The target is a PilZ domain-containing protein from a Deltaproteobacteria bacterium, possibly one domain of a longer chain: MRSQHLPEKRKFIRYQVKEKVFAALGEQFSRVGKIIDISLGGLAFDYVNEESGNNDLTRIDIFVTANGMHLSRIPCRKVYEQPITQGPDLDEDSETLNVKRCGVEFGNLSEDQVNQLKTLFDTRCHRLS
The binder is a 91-residue minibinder, and its starting sequence was: MSEEERERLRILLQIAIALIKILRPFAEAEKNGKVPSKEARKLILDLIEFLEFKQKKLKKKLDKDFLKKIKEFVKKVKELEEEIRDFKENQ

Predicted complex (target, then binder):
């Protein structure tokens, strides 16, 4: 028997966004949705399911509606993708218009990208942990 | 057109294209009475609002064909929501 809680799994403080902040994953924006939480190491966002394949998912853009802030072409990789459902799902055979949550891990960030993320955290988010 | 305006237009068009790809399967399923999940409807409406905000900041209108498709989608979603509401009240 082993414990799953002994090691610390996260290296970055996570923040919940206070307002509508959007992510566009892929150079052709193949997945676009609302950010749920974000850190210096990655983010999670909810998007409406579409069959787009996994190609071209190495860059992500972040858009803040309130002030027009745009963090462009952040290097990343997809870590997980999972459906989100509430209550009975009467249309399980067709999930073309259901919501999925996508988690991405950032790659090497430029100094400017780090500074933009810190500004986003300070102005539009609150700390989760 | 400045380079900044060109980039904003490119971004707006890419978001618009992503929204059309979401809306097309819905339009194809309309005669089957299928409705997006509550979560999907909320997210789609939030994306439309975001697109309208970006369009306003650009001070140029999106392509007329795209705007027409967005309006048609919103109308169909509203009609389906009314049909579902009416069904529940008459059960």
């Amino acid at each position: 028997m082993r414990s799953q809680h002994l090691p610390e799994k996260r290296k970055f403080i996570r923040y919940q966004v206070k307002e509508k902040v959007f992510a566009a994953l892929g150079e052709q924006f193949s997945r676009v949705g609302k950010i749920i939480d974000i850190s210096l190491g990655g983010l999670a966002f909810d998007y409406v399911n579409e069959e787009s394949g996994n190609n071209d998912l190495t860059r992500i853009d972040i858009f803040v509606t309130a002030n027009g802030m745009h963090l462009s072409r952040i290097p990343c990789r997809k870590v997980y993708e999972q459906p989100i459902t509430q209550g009975p799902d009467l249309d399980e055979d067709s999930e073309t218009l259901n919501v999925k949550r996508c988690g991405v891990e950032f790659g090497n960030l430029s100094e400017d990208q780090v500074n933009q993320l810190k500004t986003l955290f300070d102005t539009r988010c609150h700390r989760l942990s | 057109m400045s380079e900044e305006e060109r980039e904003r237009l490119r971004i707006l068009l890419q978001i618009a294209i992503a929204l059309i790809k979401i809306l097309r399967p819905f339009a194809e399923a309309e005669k089957n009475g299928k409705v997006p999940s509550k979560e999907a409807r909320k997210l789609i409406l939030d994306l439309i609002e975001f697109l309208e905000f970006k369009q306003k900041k650009l001070k140029k209108k999106l392509d007329k064909d795209f705007l027409k498709k967005i309006k048609e989608f919103v109308k169909k979603v509203k009609e389906l929501e009314e049909e579902i509401r009416d069904f529940k009240e008459n059960q």

PilZ domains are best known as receptors for the bacterial signal cyclic di-GMP. The site studied here combined strand residues of the target (Phe22, Ser30, Val32, Gly33, Lys34, Asp46, Tyr47, Asp61 and Phe63) with loop residues, notably Lys20, Glu27 to Phe29, Val48, Glu50, Thr65, His70 and the stretch from Asp93 to Val99. It therefore offered greasy patches, two lysines and a loop with exposed backbone.

The starting binder met this surface with its first two helices and the loop between them. On helix 1, Ile15 lay against the target's Phe29, Ala18 against Val32 and Ile22 against Val48. In the loop, Pro36 touched the target's Leu97. On helix 2, Leu43 sat among the target's Lys34, Tyr47, Val48 and Val99, while Asp46 and Glu49 formed salt bridges with target lysines.

All structures and outcomes below are computed, not measured; they rest on a model's own judgement of each interface, and whether any of these designs binds is unknown. Each variant was compared with the template, meaning the best design so far, which at first was the starting binder.

The first variant combined R10E on helix 1 with L43F on helix 2. It was predicted to destabilize the complex, so the template stayed as it was. In the template, Arg10 made only slight contact with the target's Glu27, whereas Leu43 was buried against Lys34, Tyr47, Val48 and Val99. The variant gave no reliably placed interface, so its new contacts cannot be read. A bulkier ring at position 43 may have fitted poorly, but the two replacements were not separated.

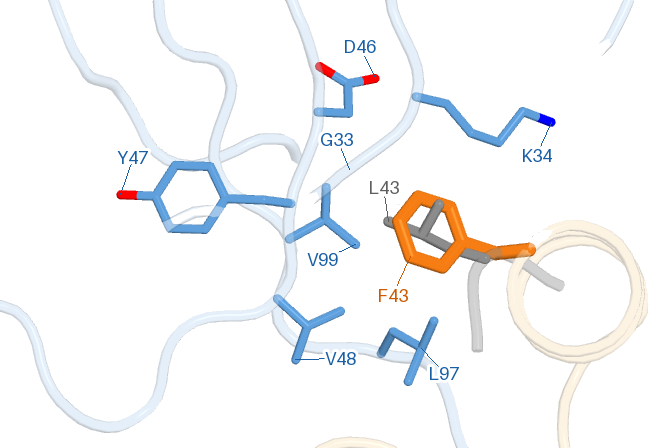
Close-up of L43F, with the old side chain in gray, the new one in orange and target residues including Lys34, Tyr47, Val48 and Val99 in blue. Only one of the repeated predictions is pictured each time, with dashes for its possible hydrogen bonds; the text counts only contacts that most of the models share.

E49F, on helix 2, was tried next. This replacement was expected to reduce affinity, and the template was kept. Glu49 had formed a salt bridge with the target's Lys20. Phenylalanine carries no charge to offer that lysine, which probably explains the loss, although the model did not settle on a dependable position for the new ring.

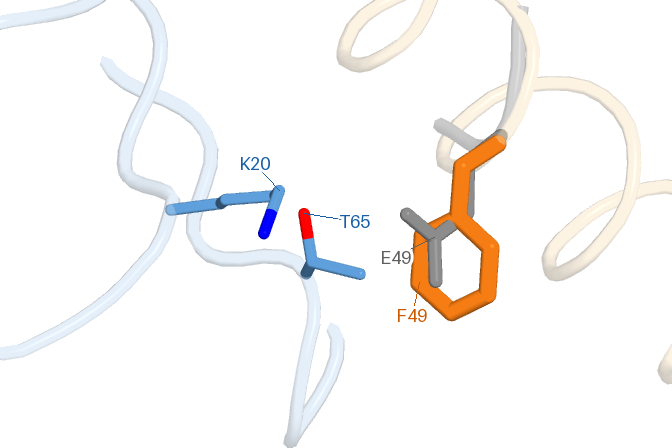
Close-up of E49F beside the target's Lys20 and Thr65.

One helical turn earlier on the same helix, the replacement was D46N. It was predicted to destabilize the complex strongly, and the template did not change. Asp46 had bridged two target lysines, Lys20 and Lys34, and had also rested against Phe22. Asparagine is almost the same size but neutral, so the missing negative charge is the likely cause. The model could not place the variant with confidence.

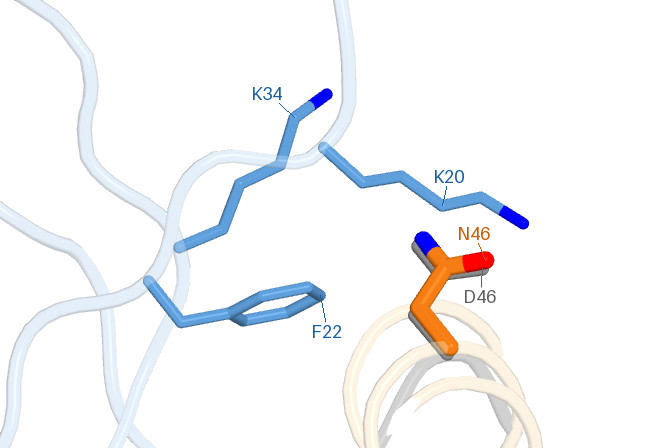
Close-up of D46N with the target's Lys20, Phe22 and Lys34.

E39G came near the start of helix 2. The variant was expected to reduce affinity, leaving the template in place. Glu39 had lain against the target's Gln86. Glycine has no side chain with which to make that contact, and it also tends to loosen helices; either could have contributed. No trustworthy new contacts were available to decide between them.

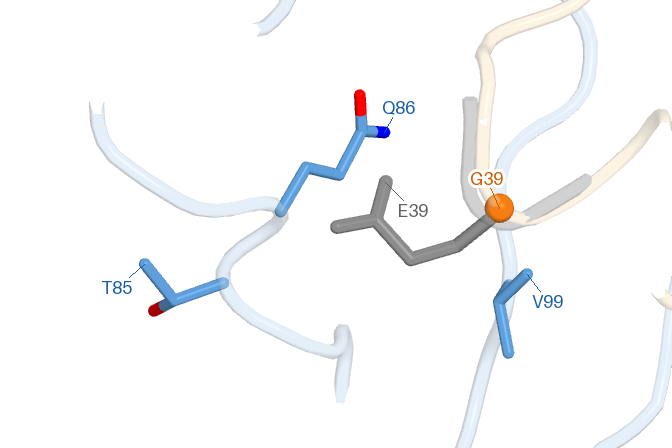
Close-up of E39G with the target's Thr85, Gln86 and Val99.

The next variant paired A40Q with F50L, both on helix 2. Together they were predicted to destabilize the complex, and neither was carried forward. Ala40 had only grazed the target's Val48, Leu97 and Val99, while Phe50 had packed against Phe22 and Phe63. The model's placement of the variant was too uncertain to interpret, and this result alone could not say which replacement did the harm.

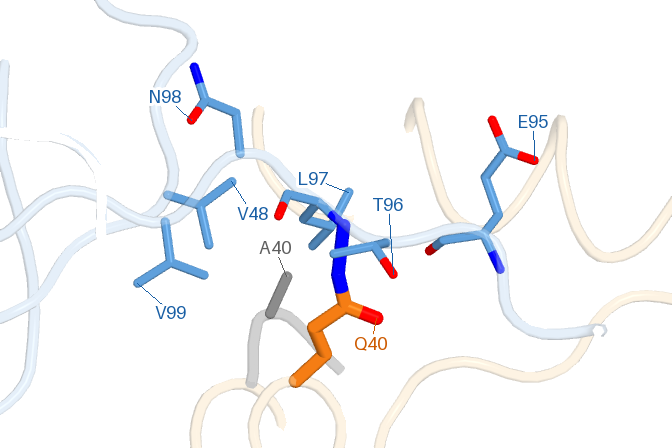
Close-up of A40Q with target residues including Val48, Leu97 and Val99.

In the loop between the helices, P36E was tested. It was expected to reduce affinity, so the template remained unchanged. Pro36 had packed on the target's Leu97. Glutamate puts a charge where a nonpolar side chain had met a nonpolar partner, a plausible reason for the drop. The variant's own interface was not predicted firmly enough to describe.

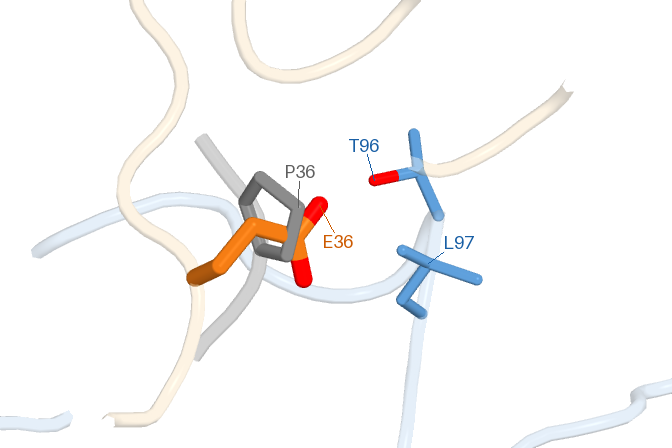
Close-up of P36E with the target's Thr96 and Leu97.

Position 40 was then revisited with A40G alone. This variant, too, was predicted to destabilize the complex, and alanine stayed in the template. The side chain lost was a single methyl group that had brushed the target's Val48, Leu97 and Val99. Glycine's extra flexibility within a helix may matter more than the lost contact, but with no settled pose for the variant this remains an inference.

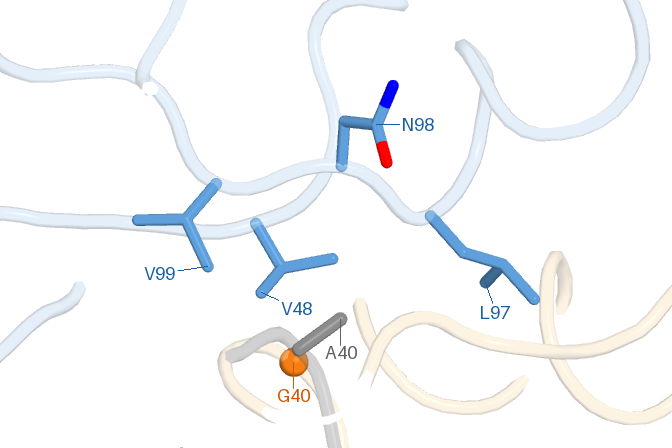
Close-up of A40G with the target's Val48, Leu97, Asn98 and Val99.

F50L was next tested by itself. It was predicted to stabilize the complex, and it became part of the template. Phe50 had packed against the target's Phe22 and Phe63; Leu50 kept Phe22 but no longer packed on Phe63. The contacts therefore do not explain the gain. The result does shed light on the earlier pair: since F50L was favorable alone, A40Q was probably what spoiled the combination.

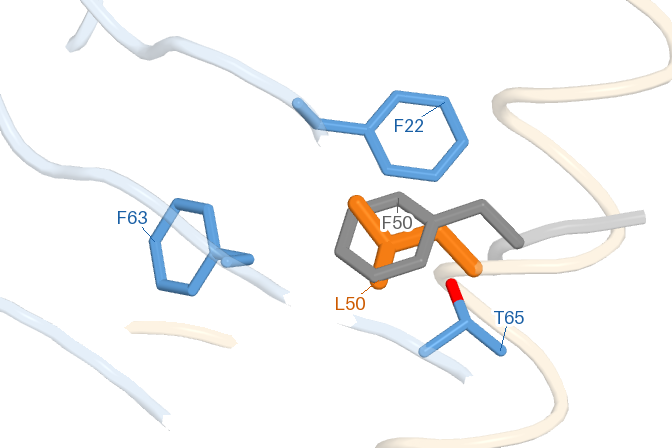
Close-up of F50L with the target's Phe22, Phe63 and Thr65.

Two helix 1 replacements, L12D and K21R, followed together. The pair was expected to enhance affinity, and both entered the template. Leu12 had made no lasting contact with the target, and Asp12 only skimmed His70. Lys21 had lightly touched Glu50; Arg21 instead reached lightly toward Gln28, Phe29, Ser30 and Ser52. The binder also shifted: Ile15 gained packing on the target's Phe63 and Leu19 on Val32, while Gln14 lost its hydrogen bond to the backbone of Glu27. With two replacements and a moved pose, the credit cannot be divided.

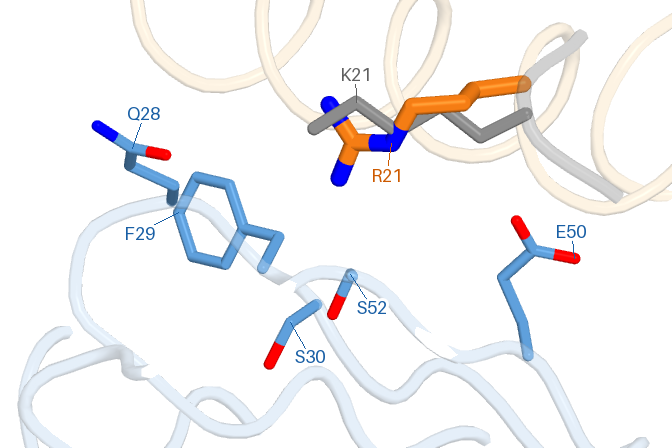
Close-up of K21R with target residues including Gln28, Phe29, Ser30 and Glu50.

I22W, also on helix 1, was tried on this updated template. It was predicted to destabilize the complex strongly and was not kept. Ile22 had packed on the target's Val32. Trp22 instead packed on Ser30 and made a hydrogen bond to that residue's backbone. The new bond evidently did not compensate; the larger ring system probably did not suit a spot where a compact aliphatic side chain had met a valine.

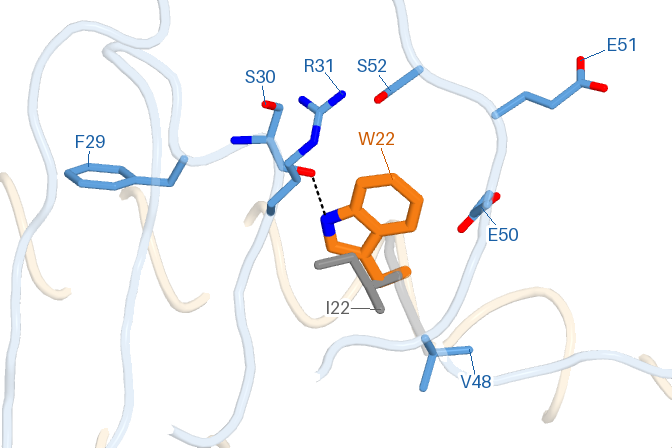
Close-up of I22W with target residues including Phe29, Ser30, Val48 and Glu50.

P25A replaced a proline within helix 1. The variant was expected to enhance affinity, and alanine was carried forward. Both side chains packed on the target's Glu50, so the direct contact hardly changed. Nearby, Ile44 gained packing on the target's Val48 while Phe26 lost it. A likely reason lies in the binder itself: proline fits poorly inside a helix and alanine fits well.

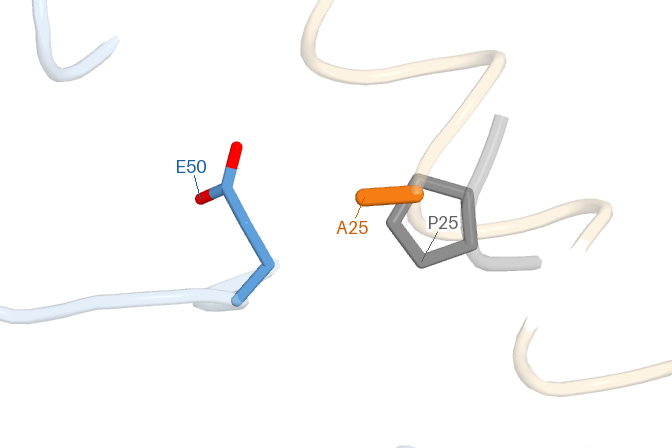
Close-up of P25A beside the target's Glu50.

R21Y and L50I were then introduced together. They were predicted to leave the stability of the complex about the same, and the template was retained. Arg21 had only grazed the target's Phe29 and Ser30, and Tyr21 made no lasting contact at all. Ile50 still packed on Phe22 and Phe63 but lost Thr65. Since leucine and isoleucine are similar in size and greasiness, a small effect at position 50 is unsurprising, though opposing effects from the two replacements could also have cancelled.

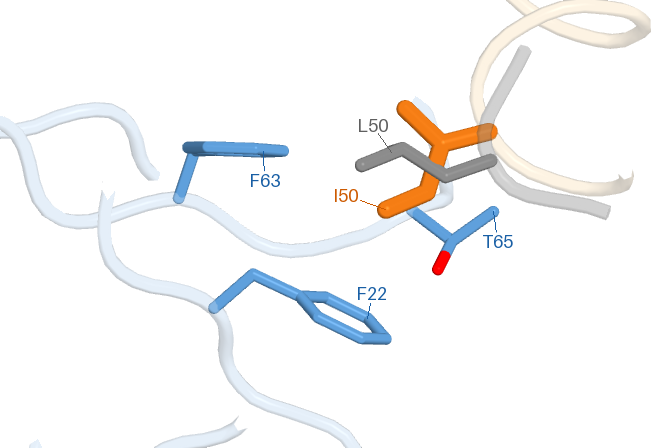
Close-up of L50I with the target's Phe22, Phe63 and Thr65.

The next variant joined E39Q and I44K on helix 2. It was expected to reduce affinity, and neither replacement was adopted. Gln39 kept the packing of Glu39 on the target's Val99 and added Gln86. Ile44 had packed on Val48, a contact that Lys44 lost. Exchanging a nonpolar side chain for a charged one beside a valine is the more obvious liability, but the pair was never split, so the blame stays provisional.

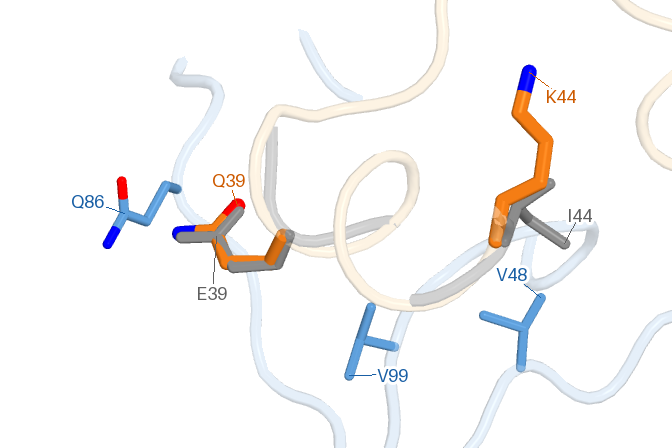
Close-up of E39Q and I44K with the target's Val48, Gln86 and Val99.

F53Y, farther along helix 2, added a hydroxyl group to an aromatic ring. The variant was predicted to be about as stable in complex as the template, which stayed in place. Phe53 had packed on the target's Thr65. Tyr53 kept that packing and gained a hydrogen bond to the backbone of Thr65, while Ala25 lost its contact with the target's Glu50. The extra bond brought no predicted benefit overall.

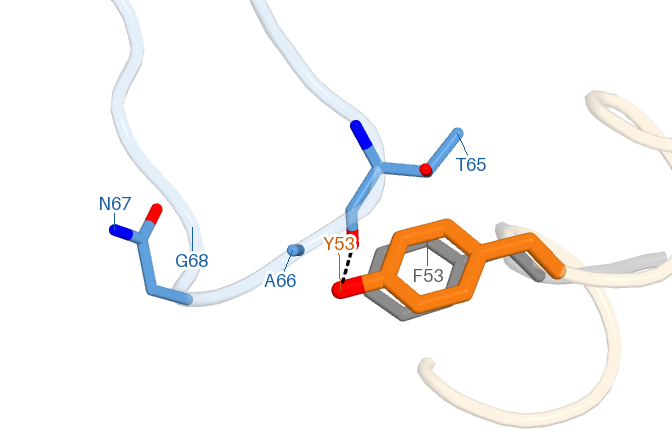
Close-up of F53Y with the target's Thr65, Ala66, Asn67 and Gly68.

Position 43 was examined again, this time with L43E alone. It was predicted to destabilize the complex strongly, and leucine remained. Leu43 had packed against the target's Lys34, Tyr47, Val48 and Val99. One might have hoped that glutamate would pair with Lys34, but its charge is poorly matched to the nonpolar surface alongside, which probably dominated. No confident placement of Glu43 emerged.

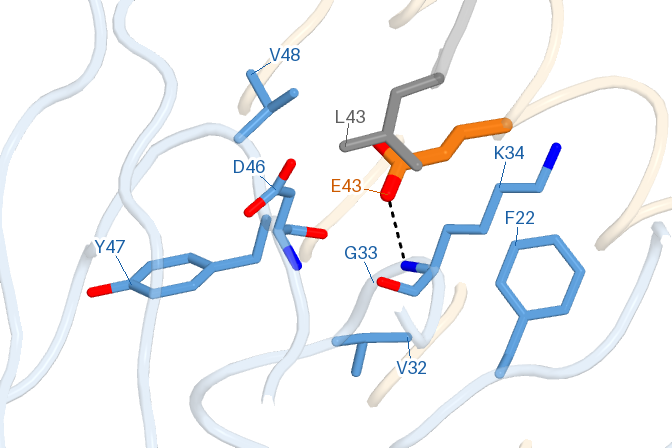
Close-up of L43E with target residues including Lys34, Asp46, Tyr47 and Val48.

A40K put a long, charged side chain at position 40. This variant was expected to reduce affinity sharply, and the template kept its alanine. Lys40 did gain local contacts, packing on the target's Leu97 and Val99 and making a hydrogen bond to the backbone of Leu97. Yet the whole pose shifted: the binder's Ala29 and Lys34 lost their packing on Leu97, and Leu43 lost the target's Lys34. The bulk of lysine probably forced this rearrangement.

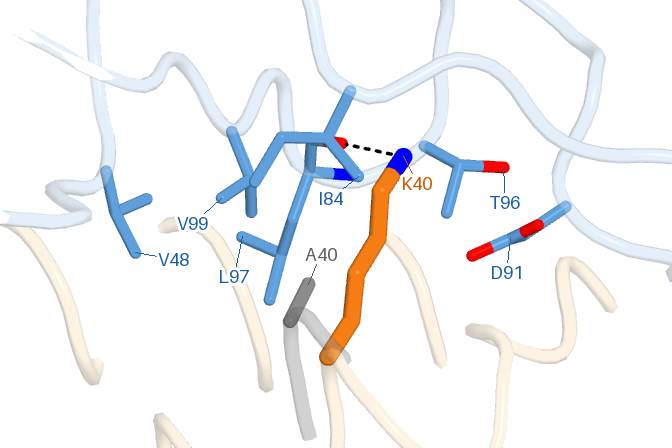
Close-up of A40K with target residues including Val48, Thr96, Leu97 and Val99.

V35K changed a residue in the loop between the helices. It was predicted to make no real difference to affinity, so the template was left alone. Both Val35 and Lys35 held the target's Glu95 and Leu97 through hydrogen bonds between the two backbones. Because the side chain takes no part in those bonds, its identity probably matters little here.

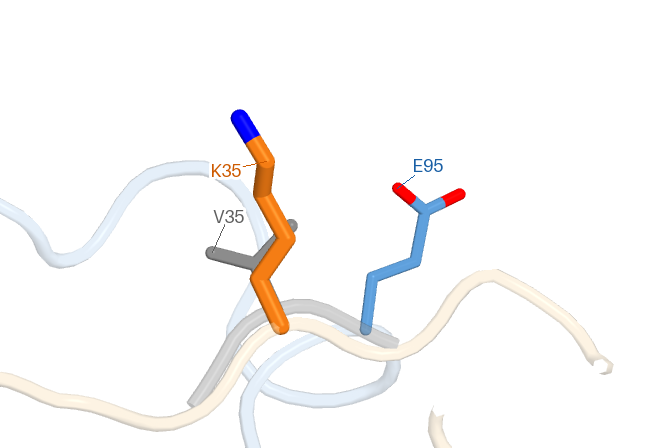
Close-up of V35K beside the target's Glu95.

I22F placed a different aromatic residue at position 22. It was expected to reduce affinity, and isoleucine was retained. Ile22 had packed on the target's Val32; Phe22 of the binder turned to Val48 and Glu50 instead, and Ala25 lost its contact with Glu50. As with tryptophan, the added aromatic bulk was probably a poor fit for this position.

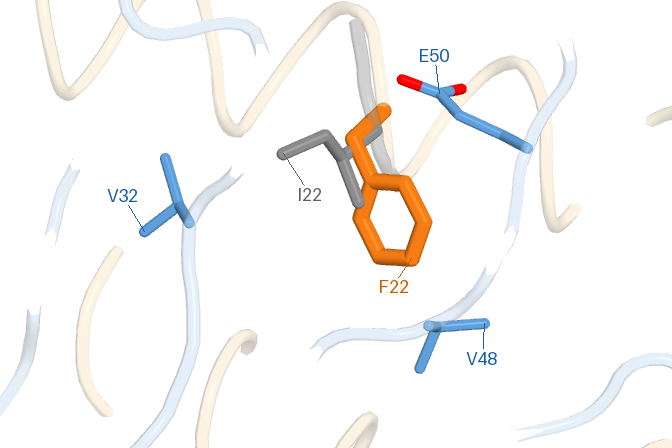
Close-up of I22F with the target's Val32, Val48 and Glu50.

The best design overall was thus the starting binder with L12D, K21R, P25A and F50L, and it was predicted to form a far more stable complex than the start. Its sequence is: MSEEERERLRIDLQIAIALIRILRAFAEAEKNGKVPSKEARKLILDLIELLEFKQKKLKKKLDKDFLKKIKEFVKKVKELEEEIRDFKENQ

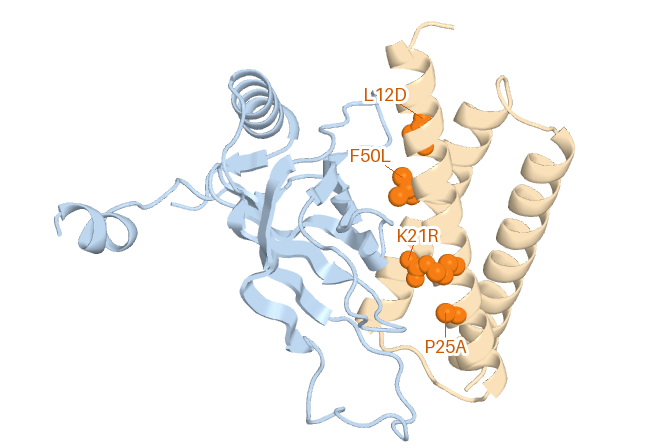
The whole final complex, with the target in pale blue, the binder in pale orange and the side chains that differ from the start as orange spheres.

What does this target want from a binder? The predictions favor negative charge at the binder's Asp46 and Glu49, which face the target's Lys20 and, for Asp46, Lys34 as well. Even the near-neutral swap in size from aspartate to asparagine was costly, so charge seems to matter more than shape there.

Between the charged contacts, the predictions favor nonpolar side chains of the right size. Leu43 meets the target's Lys34, Tyr47, Val48 and Val99; glutamate was strongly disfavored there, and phenylalanine did poorly, though only alongside R10E. Position 22 favors isoleucine over either aromatic tried. Position 50 favors leucine over phenylalanine, and isoleucine looks tolerable, with the caveat that it was tested only with R21Y. A nonpolar residue at position 44 is a sensible default, since lysine failed there, but only in company with E39Q.

Position 40 calls for alanine: glycine and lysine were each unfavorable alone, and glutamine probably was too. At position 39, glycine is best avoided, while glutamine remains unresolved. In the loop, Pro36 is worth keeping against the target's Leu97, while position 35 works through its backbone and appears to tolerate different side chains. Position 53 accepts either phenylalanine or tyrosine against Thr65. On helix 1, alanine is preferred to proline at position 25, and Asp12 with Arg21 is favored as a pair, with their separate contributions unknown.

The broad advice the predictions support is to match the lysines with acids, keep the greasy contacts greasy without overfilling them, and distrust a new contact that displaces several old ones.